Reading a minibinder interface, swap by swap

The surface this binder covers combines greasy helix faces, a short stretch of strand and an exposed loop. It belongs to a transposase IS204/IS1001/IS1096/IS1165 zinc-finger domain-containing protein from Gammaproteobacteria, and the binder is a helical protein of 86 residues. Every structure here is computed, and the effect of each swap is inferred from those predictions rather than measured.

Target: MNDKDLYQQILGIPKPWSVTDVGLKLDGGKIEVRVSAPSSADMHCPVCQKVCPRHDKRERRWRHLDTCQYQTVLVAQVPRVKCEEHGIKQINVPWAEERSRFTALFEILVIDWLKEASVSAVARQLDIRWE

Starting binder: QNKKAFYYYDLMSIYLYLQSRKVKDRSKKRELRKLLREHEREHRELRKMKIALKKDSSPDMRKAIEKELKSQFDIMSEIVKVINEN

In silico complex, binder last:
């Protein structure tokens, strides 16, 4: 199935993470790309990089590049770890900056696009607000 | 100049076009040009189908859209493969 391969390649998703599902939500106008890591995979404190036990996990969503005229959302269950030195912390994921609602590739493309076009034009095309 | 690309294409299409411009090999450039034109044709067809789906959400229309999406994923995956092979 080439849809998983496309997103795996484009997002540059490293092990232990992989694209596990690409779901078409026609009624919602979205393509959902699910990414996961095995429960056995080591997770690291984002501050000190030590391997830490998992505390819990939370579903996170990031807007990715619109594909085939559908809004594309990357979805993952993101662990928080319990670091002895730094407390409960969400791990770093390889496809997005901390606290961002957008994939890193999305942000890079938007930045490159803003070099060529106005902020209001880009915001209108992307259906987002720049406030 | 790519004014139509920004209005007709989504961000993935723009990304693939920009990445294709980085390829220097003459033979690969020709192959990418053909694939991008095929992608553009299928993108336009899907746009028509999405408009039709809003007016008629029959099971047959949904199957047609799913088939077209699979075709577009196949083309996009080939574009990425050619770009990455050097």
């Amino acid at each position: 199935m080439n849809d998983k391969d496309l997103y795996q390649q484009i997002l540059g998703i490293p092990k232990p993470w992989s694209v596990t599902d690409v779901g078409l939500k026609l009624d919602g106008g979205k393509i959902e790309v699910r990414v996961s890591a095995p429960s056995s995979a080591d997770m690291h404190c984002p501050v000190c990089q030590k391997v830490c036990p998992r505390h819990d996990k939370r579903e996170r969503r990031w807007r990715h590049l619109d594909t085939c005229q559908y809004q594309t959302v990357l979805v993952a269950q993101v662990p928080r770890v319990k670091c002895e030195e730094h407390g409960i912390k969400q791990i770093n994921v390889p496809w997005a900056e901390e606290r961002s609602r957008f994939t890193a590739l999305f942000e890079i493309l938007v930045i490159d696009w803003l070099k060529e076009a106005s902020v209001s034009a880009v915001a209108r095309q992307l259906d987002i607000r720049w406030e | 100049q790519n004014k139509k690309a920004f209005y007709y294409y989504d961000l993935m299409s723009i990304y693939l076009y920009l990445q294709s411009r980085k390829v220097k090999d003459r033979s690969k450039k020709r192959e990418l040009r053909k694939l991008l034109r095929e992608h553009e044709r299928e993108h336009r067809e899907l746009r028509k189908m999405k408009i039709a789906l809003k007016k008629d959400s029959s099971p047959d229309m949904r199957k047609a859209i799913e088939k077209e999406l699979k075709s577009q994923f196949d083309i996009m995956s080939e574009i990425v493969k050619v770009i990455n092979e050097n």

Each round alters the running best, initially the starting binder, and is compared with it. Swaps always refer to binder residues.

Problem: Round 1 tries L46I/R47K/R62A. Leu46 rests against the target's Cys68, Arg47 grazes its Gln69, and Arg62 forms a salt bridge with its Asp27. What happens?

Solution: Computed binding is about level, and the starting binder stays. Ile46 and Ala62 only brush the target, while Lys47 leans on Gln69. The salt bridge seems dispensable here, unless the other swaps compensate.

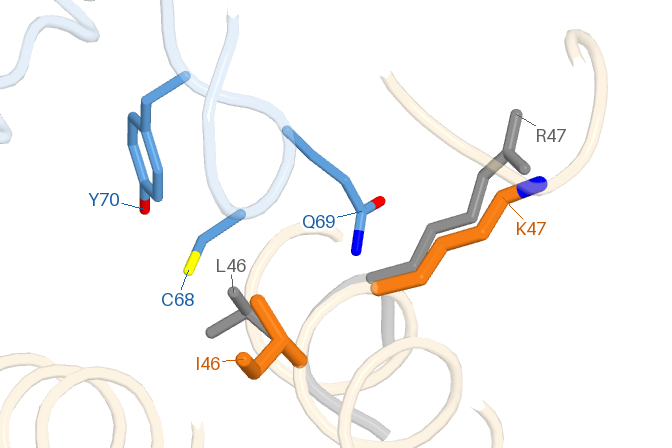
L46I/R47K beside target Cys68, Gln69 and Tyr70, with old side chains gray, new ones orange and target residues blue. These views use one predicted model apiece and draw its polar contacts as dashes; a bond that most other predictions lack is treated as absent in the text.

Problem: Round 2 tries E66S/Q72A. Glu66 skims the target's Leu24 and Leu26, and Gln72 lies against its Cys68. What do shorter side chains do?

Solution: Computed binding goes down sharply, and the pair is dropped. The model cannot place this binder with confidence. Lost packing may be responsible, but neither swap can be singled out.

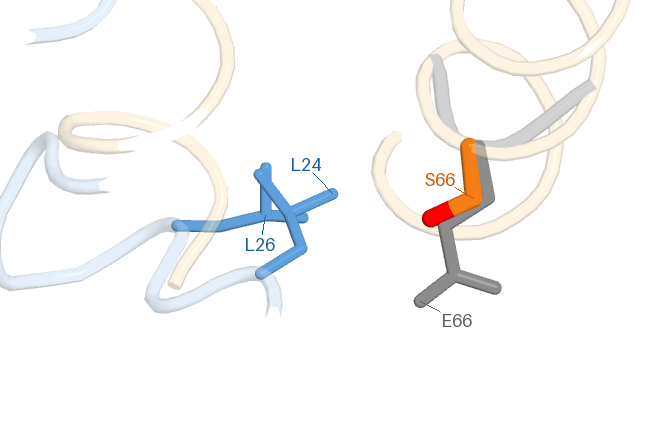
E66S, laid onto the earlier pose, near target Leu24 and Leu26.

Problem: Round 3 tries F6R/Y15F. Phe6 meets the target's Trp113, and Tyr15 sits among its Ile10, Leu65 and Leu105. How does binding respond?

Solution: The modelled interaction is essentially unchanged, so neither swap is kept. Arg6 finds no lasting partner, while Phe15 holds the same patch and adds Leu109. The tyrosine hydroxyl appears unnecessary among these oily residues.

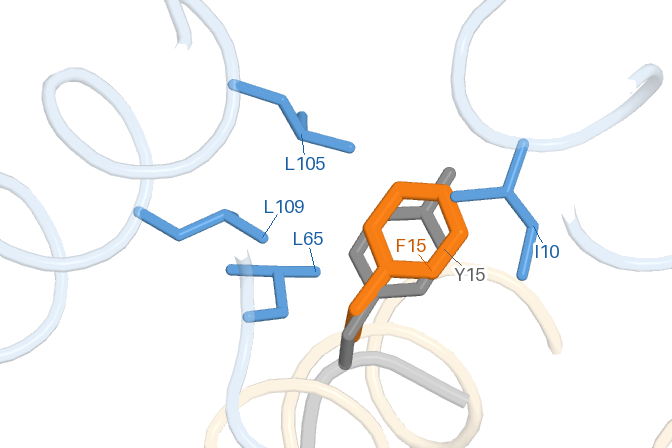
Y15F with target Ile10, Leu65, Leu105 and Leu109.

Problem: Round 4 tries F6W/D74N, enlarging the ring against the target's Trp113 and neutralizing an aspartate that hydrogen-bonds to its Asn2. What follows?

Solution: Predicted binding hardly moves, and the starting binder remains. Trp6 still meets Trp113, Asn74 only grazes Asn2, and the binder's Tyr9 gains a backbone hydrogen bond to Gln125. Small gains and losses may cancel.

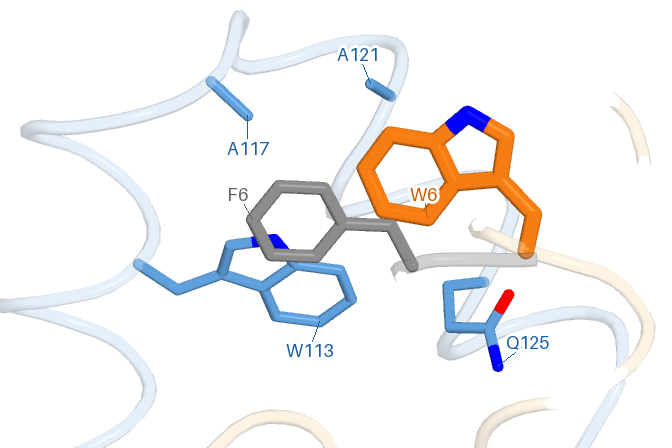
F6W near target Trp113, Ala117, Ala121 and Gln125.

Problem: Round 5 tries D10K/Y15H/L46S. Asp10 touches the target's Asp66 and Thr67 and hydrogen-bonds to the backbone of Cys68 and Gln69. Tyr15 covers the oily patch, and Leu46 meets Cys68. What is the effect?

Solution: The set is predicted to impair binding and is discarded. No reliable placement emerges, so the new contacts are unknown. Reversing a charge and making two packing residues more polar could each contribute.

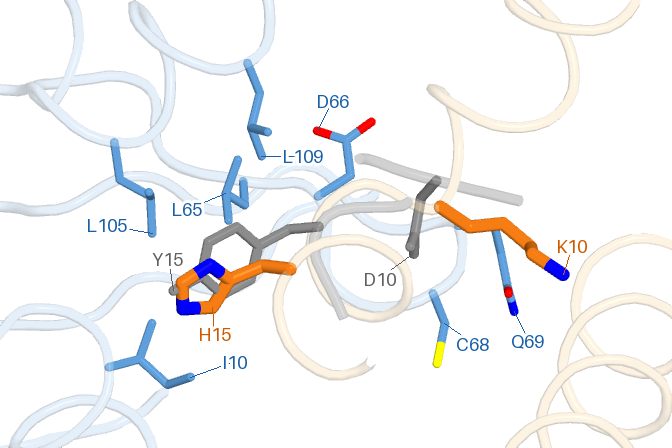
Y15H/D10K near target Ile10, Leu65, Asp66, Cys68 and Gln69.

Problem: Round 6 tries D10P/L53Y. Asp10, in a binder loop, makes those backbone hydrogen bonds, while Leu53, in the third helix, has no stable partner. How does the pair fare?

Solution: Computed binding goes up, making this the running best. Pro10 rests on the target's Cys68, and Tyr53 reaches Leu26 and hydrogen-bonds to Asp27. Proline may stiffen the loop while tyrosine widens the interface, though their shares cannot be separated.

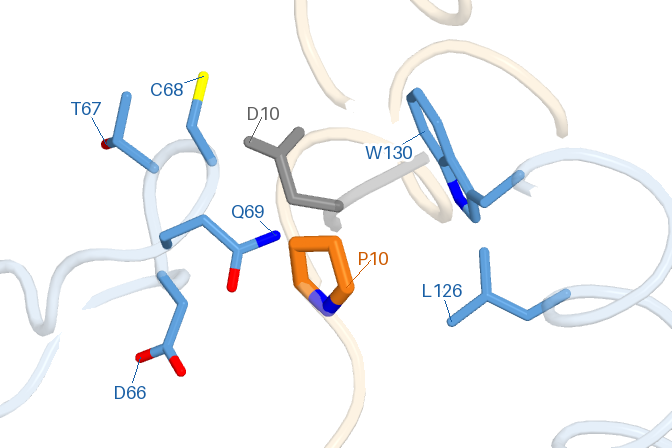
D10P beside target Asp66, Thr67, Cys68 and Gln69.

Problem: Round 7 tries K4D/I51R/S77L. Lys4 and Ile51 make no sustained contact, and Ser77, in the fourth helix, touches the target's Asn2. Does binding change?

Solution: The modelled interaction gets stronger, and all three swaps carry forward. Leu77 spans Asn2 and Asp5, plausibly covering more of the target's first helix. Asp4 and Arg51 remain unengaged, but could help indirectly.

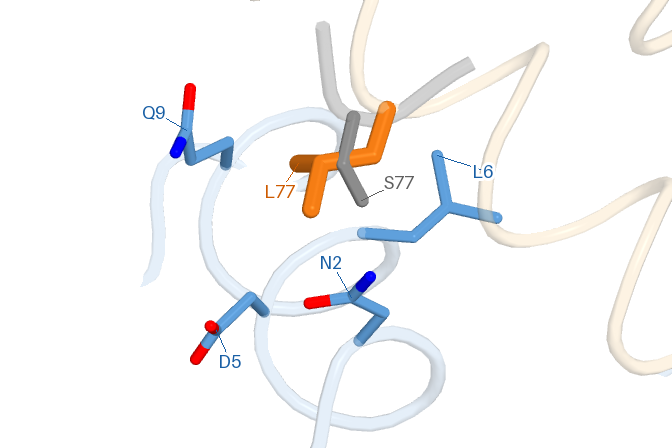
S77L with target Asn2, Asp5, Leu6 and Gln9.

Problem: Round 8 tries P10K/L11M/L46W. Pro10 and Leu46 both touch the target's Cys68, and Leu11 nestles among its Leu65, Phe106 and Leu109. What do longer side chains bring?

Solution: The design is far less likely to bind, by the model, and is set aside. Lys10 loses contact, Met11 keeps leucine's partners, and Trp46 adds Tyr70. The binder's Leu69 loses Tyr70, hinting at crowding, and Lys10 has now appeared in two declining variants without being tested alone.

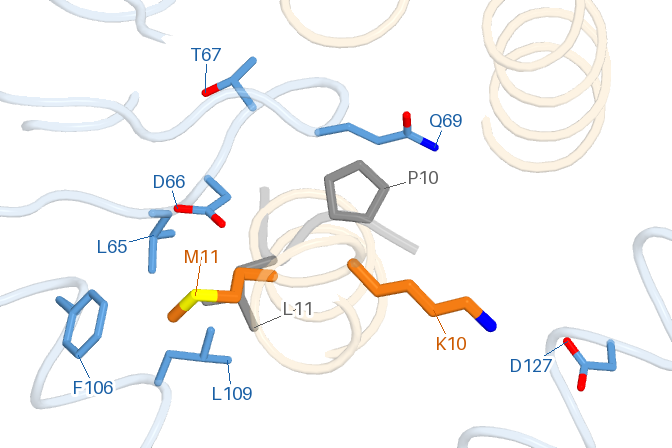
L11M/P10K near target Leu65, Asp66, Phe106 and Leu109.

Problem: Round 9 tries L36A/E40Y/R62Q. Leu36 and Glu40 have no regular partners, while Arg62 pairs with the target's Asp27. What is the result?

Solution: The swaps are predicted to diminish binding greatly and are left behind. Gln62 touches Leu26 without a salt bridge, and the binder's Phe73 trades Tyr7 and Leu24 for Thr67. Since round 1 tolerated losing that bridge, disturbed packing may matter as much as charge.

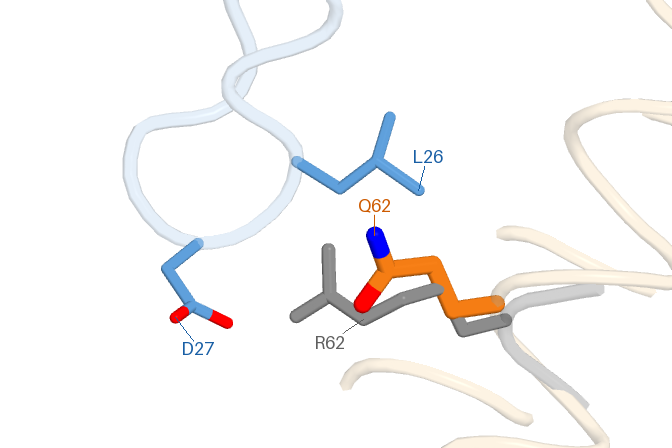
R62Q beside target Leu26 and Asp27.

Problem: Round 10 tries Q1A at the binder's tip, where Gln1 has no lasting hold on the target. Does it matter?

Solution: Computed binding holds about steady, and Gln1 stays. Alanine is equally unengaged, which probably explains the indifference.

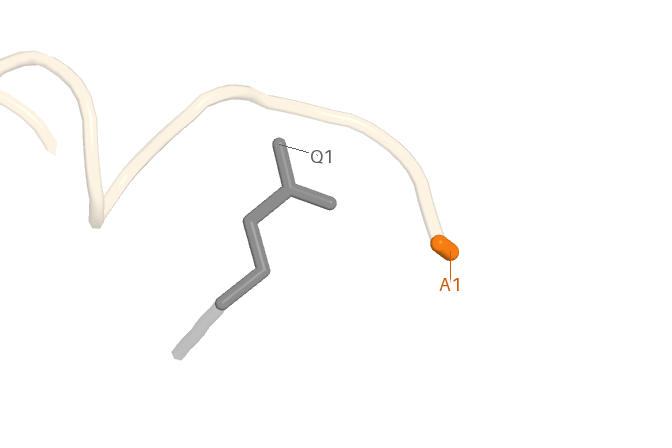
Q1A, with the old binder laid onto the new pose and no target residue near enough to draw.

Problem: Round 11 tries A5V/E40K/F73L. Ala5 and Glu40 lack stable contacts, while Phe73 reaches the target's Asp3, Leu6, Tyr7, Leu24 and Ile31. What happens?

Solution: The modelled interaction gets much weaker, and the running best stands. Leu73 retains only Asp3 and Leu6, suggesting it is too small to bridge helix and strands. Glu40 was also replaced in round 9, however, so an indirect effect there remains possible.

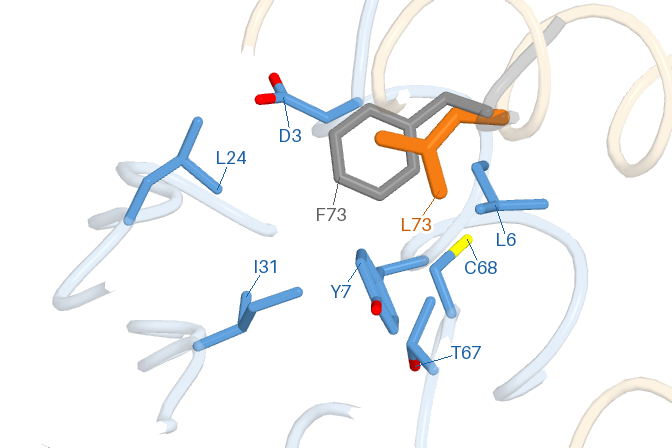
F73L among target Asp3, Leu6, Tyr7, Leu24 and Ile31.

Problem: Round 12 tries H43M. His43 touches the target's Cys68 and Gln69, hydrogen-bonding to the latter. How does methionine compare?

Solution: This swap is predicted to boost binding and joins the running best. Met43 keeps only Cys68, and the binder's Leu69 lets go of that cysteine. The contacts show no obvious gain, though a flexible nonpolar chain may suit cysteine better than a polar ring does.

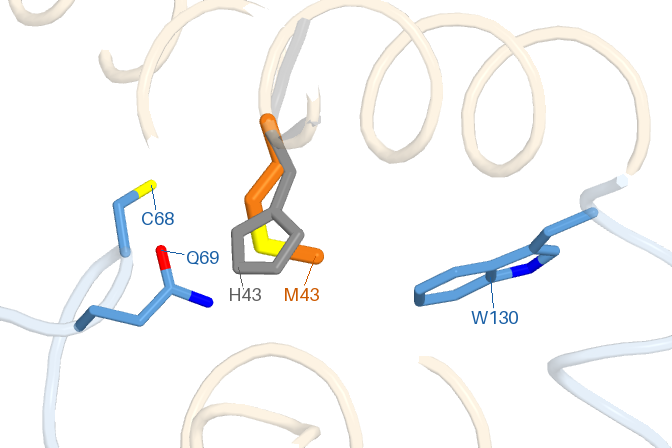
H43M near target Cys68, Gln69 and Trp130.

Problem: Round 13 tries Y15L, at the ring lying on the target's Ile10, Leu65 and Leu105. What does leucine do here?

Solution: Computed binding goes down, so Tyr15 stays. Leu15 touches the same residues plus Leu109, but the pose shifts, and the binder's Met12 loses Leu65 while its Phe73 loses Leu6. Given that phenylalanine was tolerated, a broad nonpolar ring may help seat the binder.

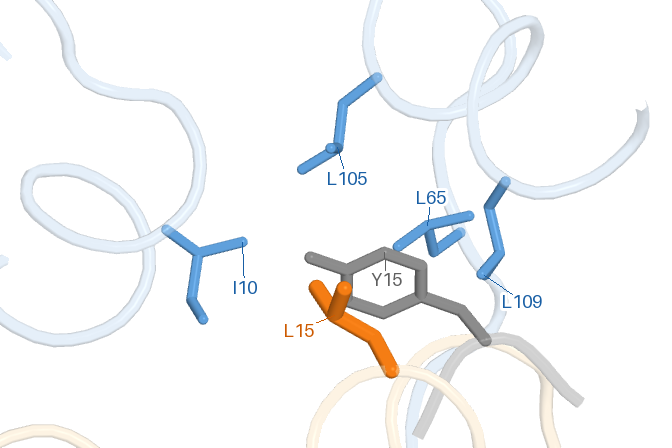
Y15L with target Ile10, Leu65, Leu105 and Leu109.

Problem: Round 14 tries L11Y. Leu11, in the second helix, sits among the target's Leu65, Phe106 and Leu109. What does an aromatic side chain do here?

Solution: Predicted binding falls steeply, and Leu11 is retained. Tyr11 exchanges Leu109 for Asp66, and the binder shifts. The hydrophobic site seems to fit leucine more comfortably than a bulky ring with a polar tip.

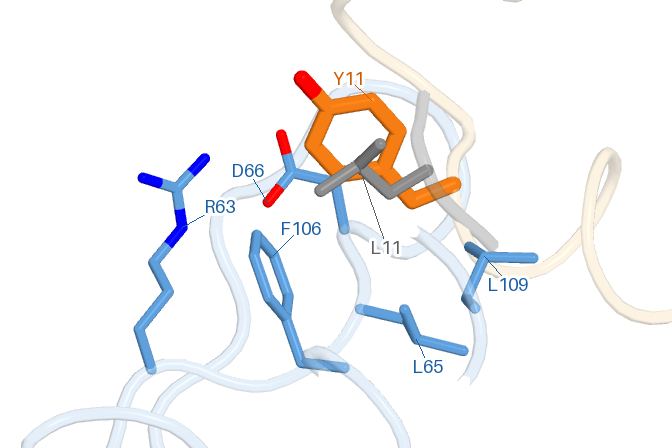
L11Y beside target Leu65, Asp66, Phe106 and Leu109.

Problem: Round 15 tries Y9L/Q72N. Tyr9 now hydrogen-bonds to the target's Asp127 and leans on its Trp130, while Gln72 meets Cys68. How does binding respond?

Solution: The variant is less likely to bind, by the model, and is not adopted. Leu9 keeps Trp130 but cannot make the hydrogen bond, and Asn72 still touches Cys68. The lost bond is a plausible cause, although shortening Gln72 also featured in round 2's decline.

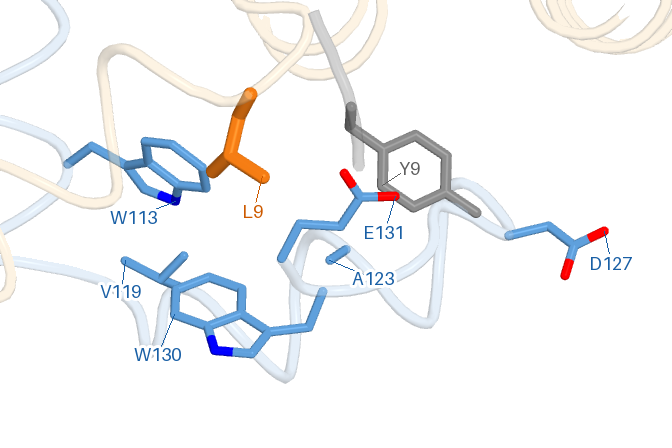
Y9L near target Trp113, Asp127 and Trp130.

Problem: Round 16 tries I65T, where Ile65 rests against the target's Leu26. What does a smaller, more polar residue change?

Solution: The modelled interaction stays much the same, and Ile65 remains. Thr65 still touches Leu26, joined by the binder's Glu66. Threonine's methyl group may supply enough packing.

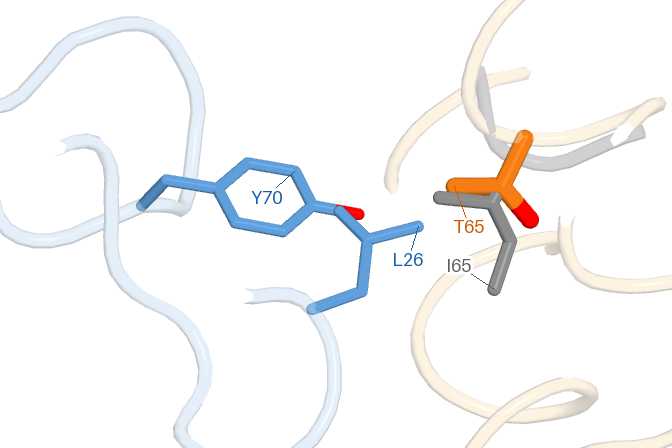
I65T beside target Leu26 and Tyr70.

Problem: Round 17 tries Y8I/P10D/L69V. Tyr8 has no settled partner, Pro10 touches the target's Cys68, and Leu69 lies between its Leu24 and Tyr70. What follows?

Solution: The set is predicted to impair binding and is dropped. Asp10 hydrogen-bonds to the backbone of Gln69, Val69 trades Tyr70 for Cys68, and Ile8 stays unengaged. The binder's Phe6 and Tyr53 also lose Trp113 and Leu26, so scattered packing losses may outweigh the regained bond.

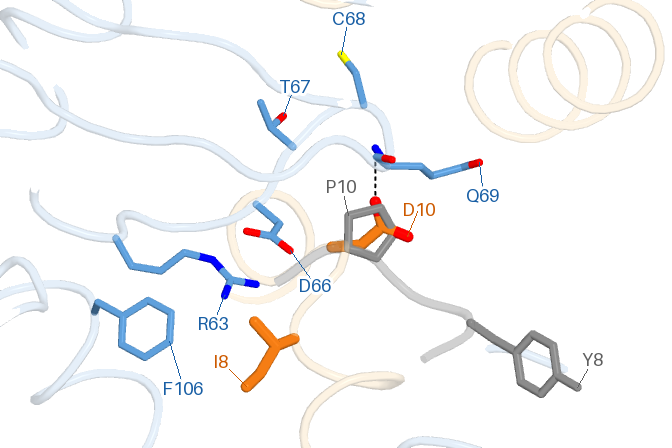
P10D/Y8I near target Asp66, Thr67, Cys68 and Gln69.

The overall best is the design from round 12, carrying K4D/D10P/H43M/I51R/L53Y/S77L. It is far more likely to bind than the starting binder, by the model, and its predicted interface is confident.

Final binder: QNKDAFYYYPLMSIYLYLQSRKVKDRSKKRELRKLLREHEREMRELRKMKRAYKKDSSPDMRKAIEKELKSQFDIMLEIVKVINEN

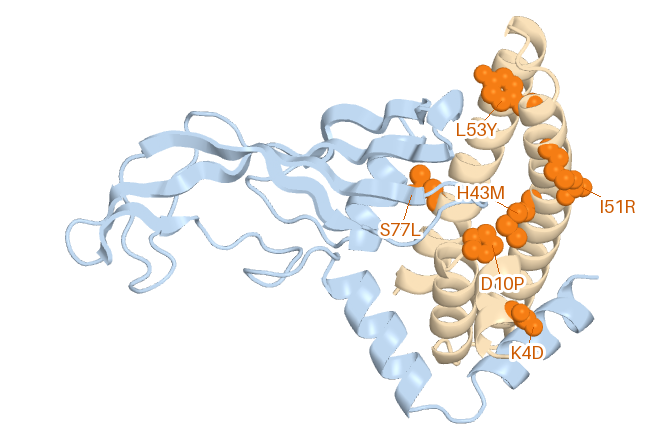
The final complex, with the target pale blue, the binder pale orange and side chains that differ from the start as orange spheres.

Against this target, the predictions favor well-fitted nonpolar packing. The clearest preferences are leucine at binder position 11 against the target's Leu65, Phe106 and Leu109, a broad aromatic ring at 15 over Ile10 and Leu105, and methionine at 43 beside Cys68. The binder's Met12 adds packing and a backbone hydrogen bond to the target's Asp66.

Grouped swaps give more tentative support to phenylalanine at binder position 73, proline at 10, leucine at 77, and tyrosines at 9 and 53, which combine packing with hydrogen bonds to the target's Asp127 and Asp27. Binder positions 1, 6 and 65 look more permissive. The predictions argue against tyrosine at 11 and leucine at 15 and, less certainly, against lysine at 10, replacing Glu40, or shrinking the side chains at 69, 72 and 73.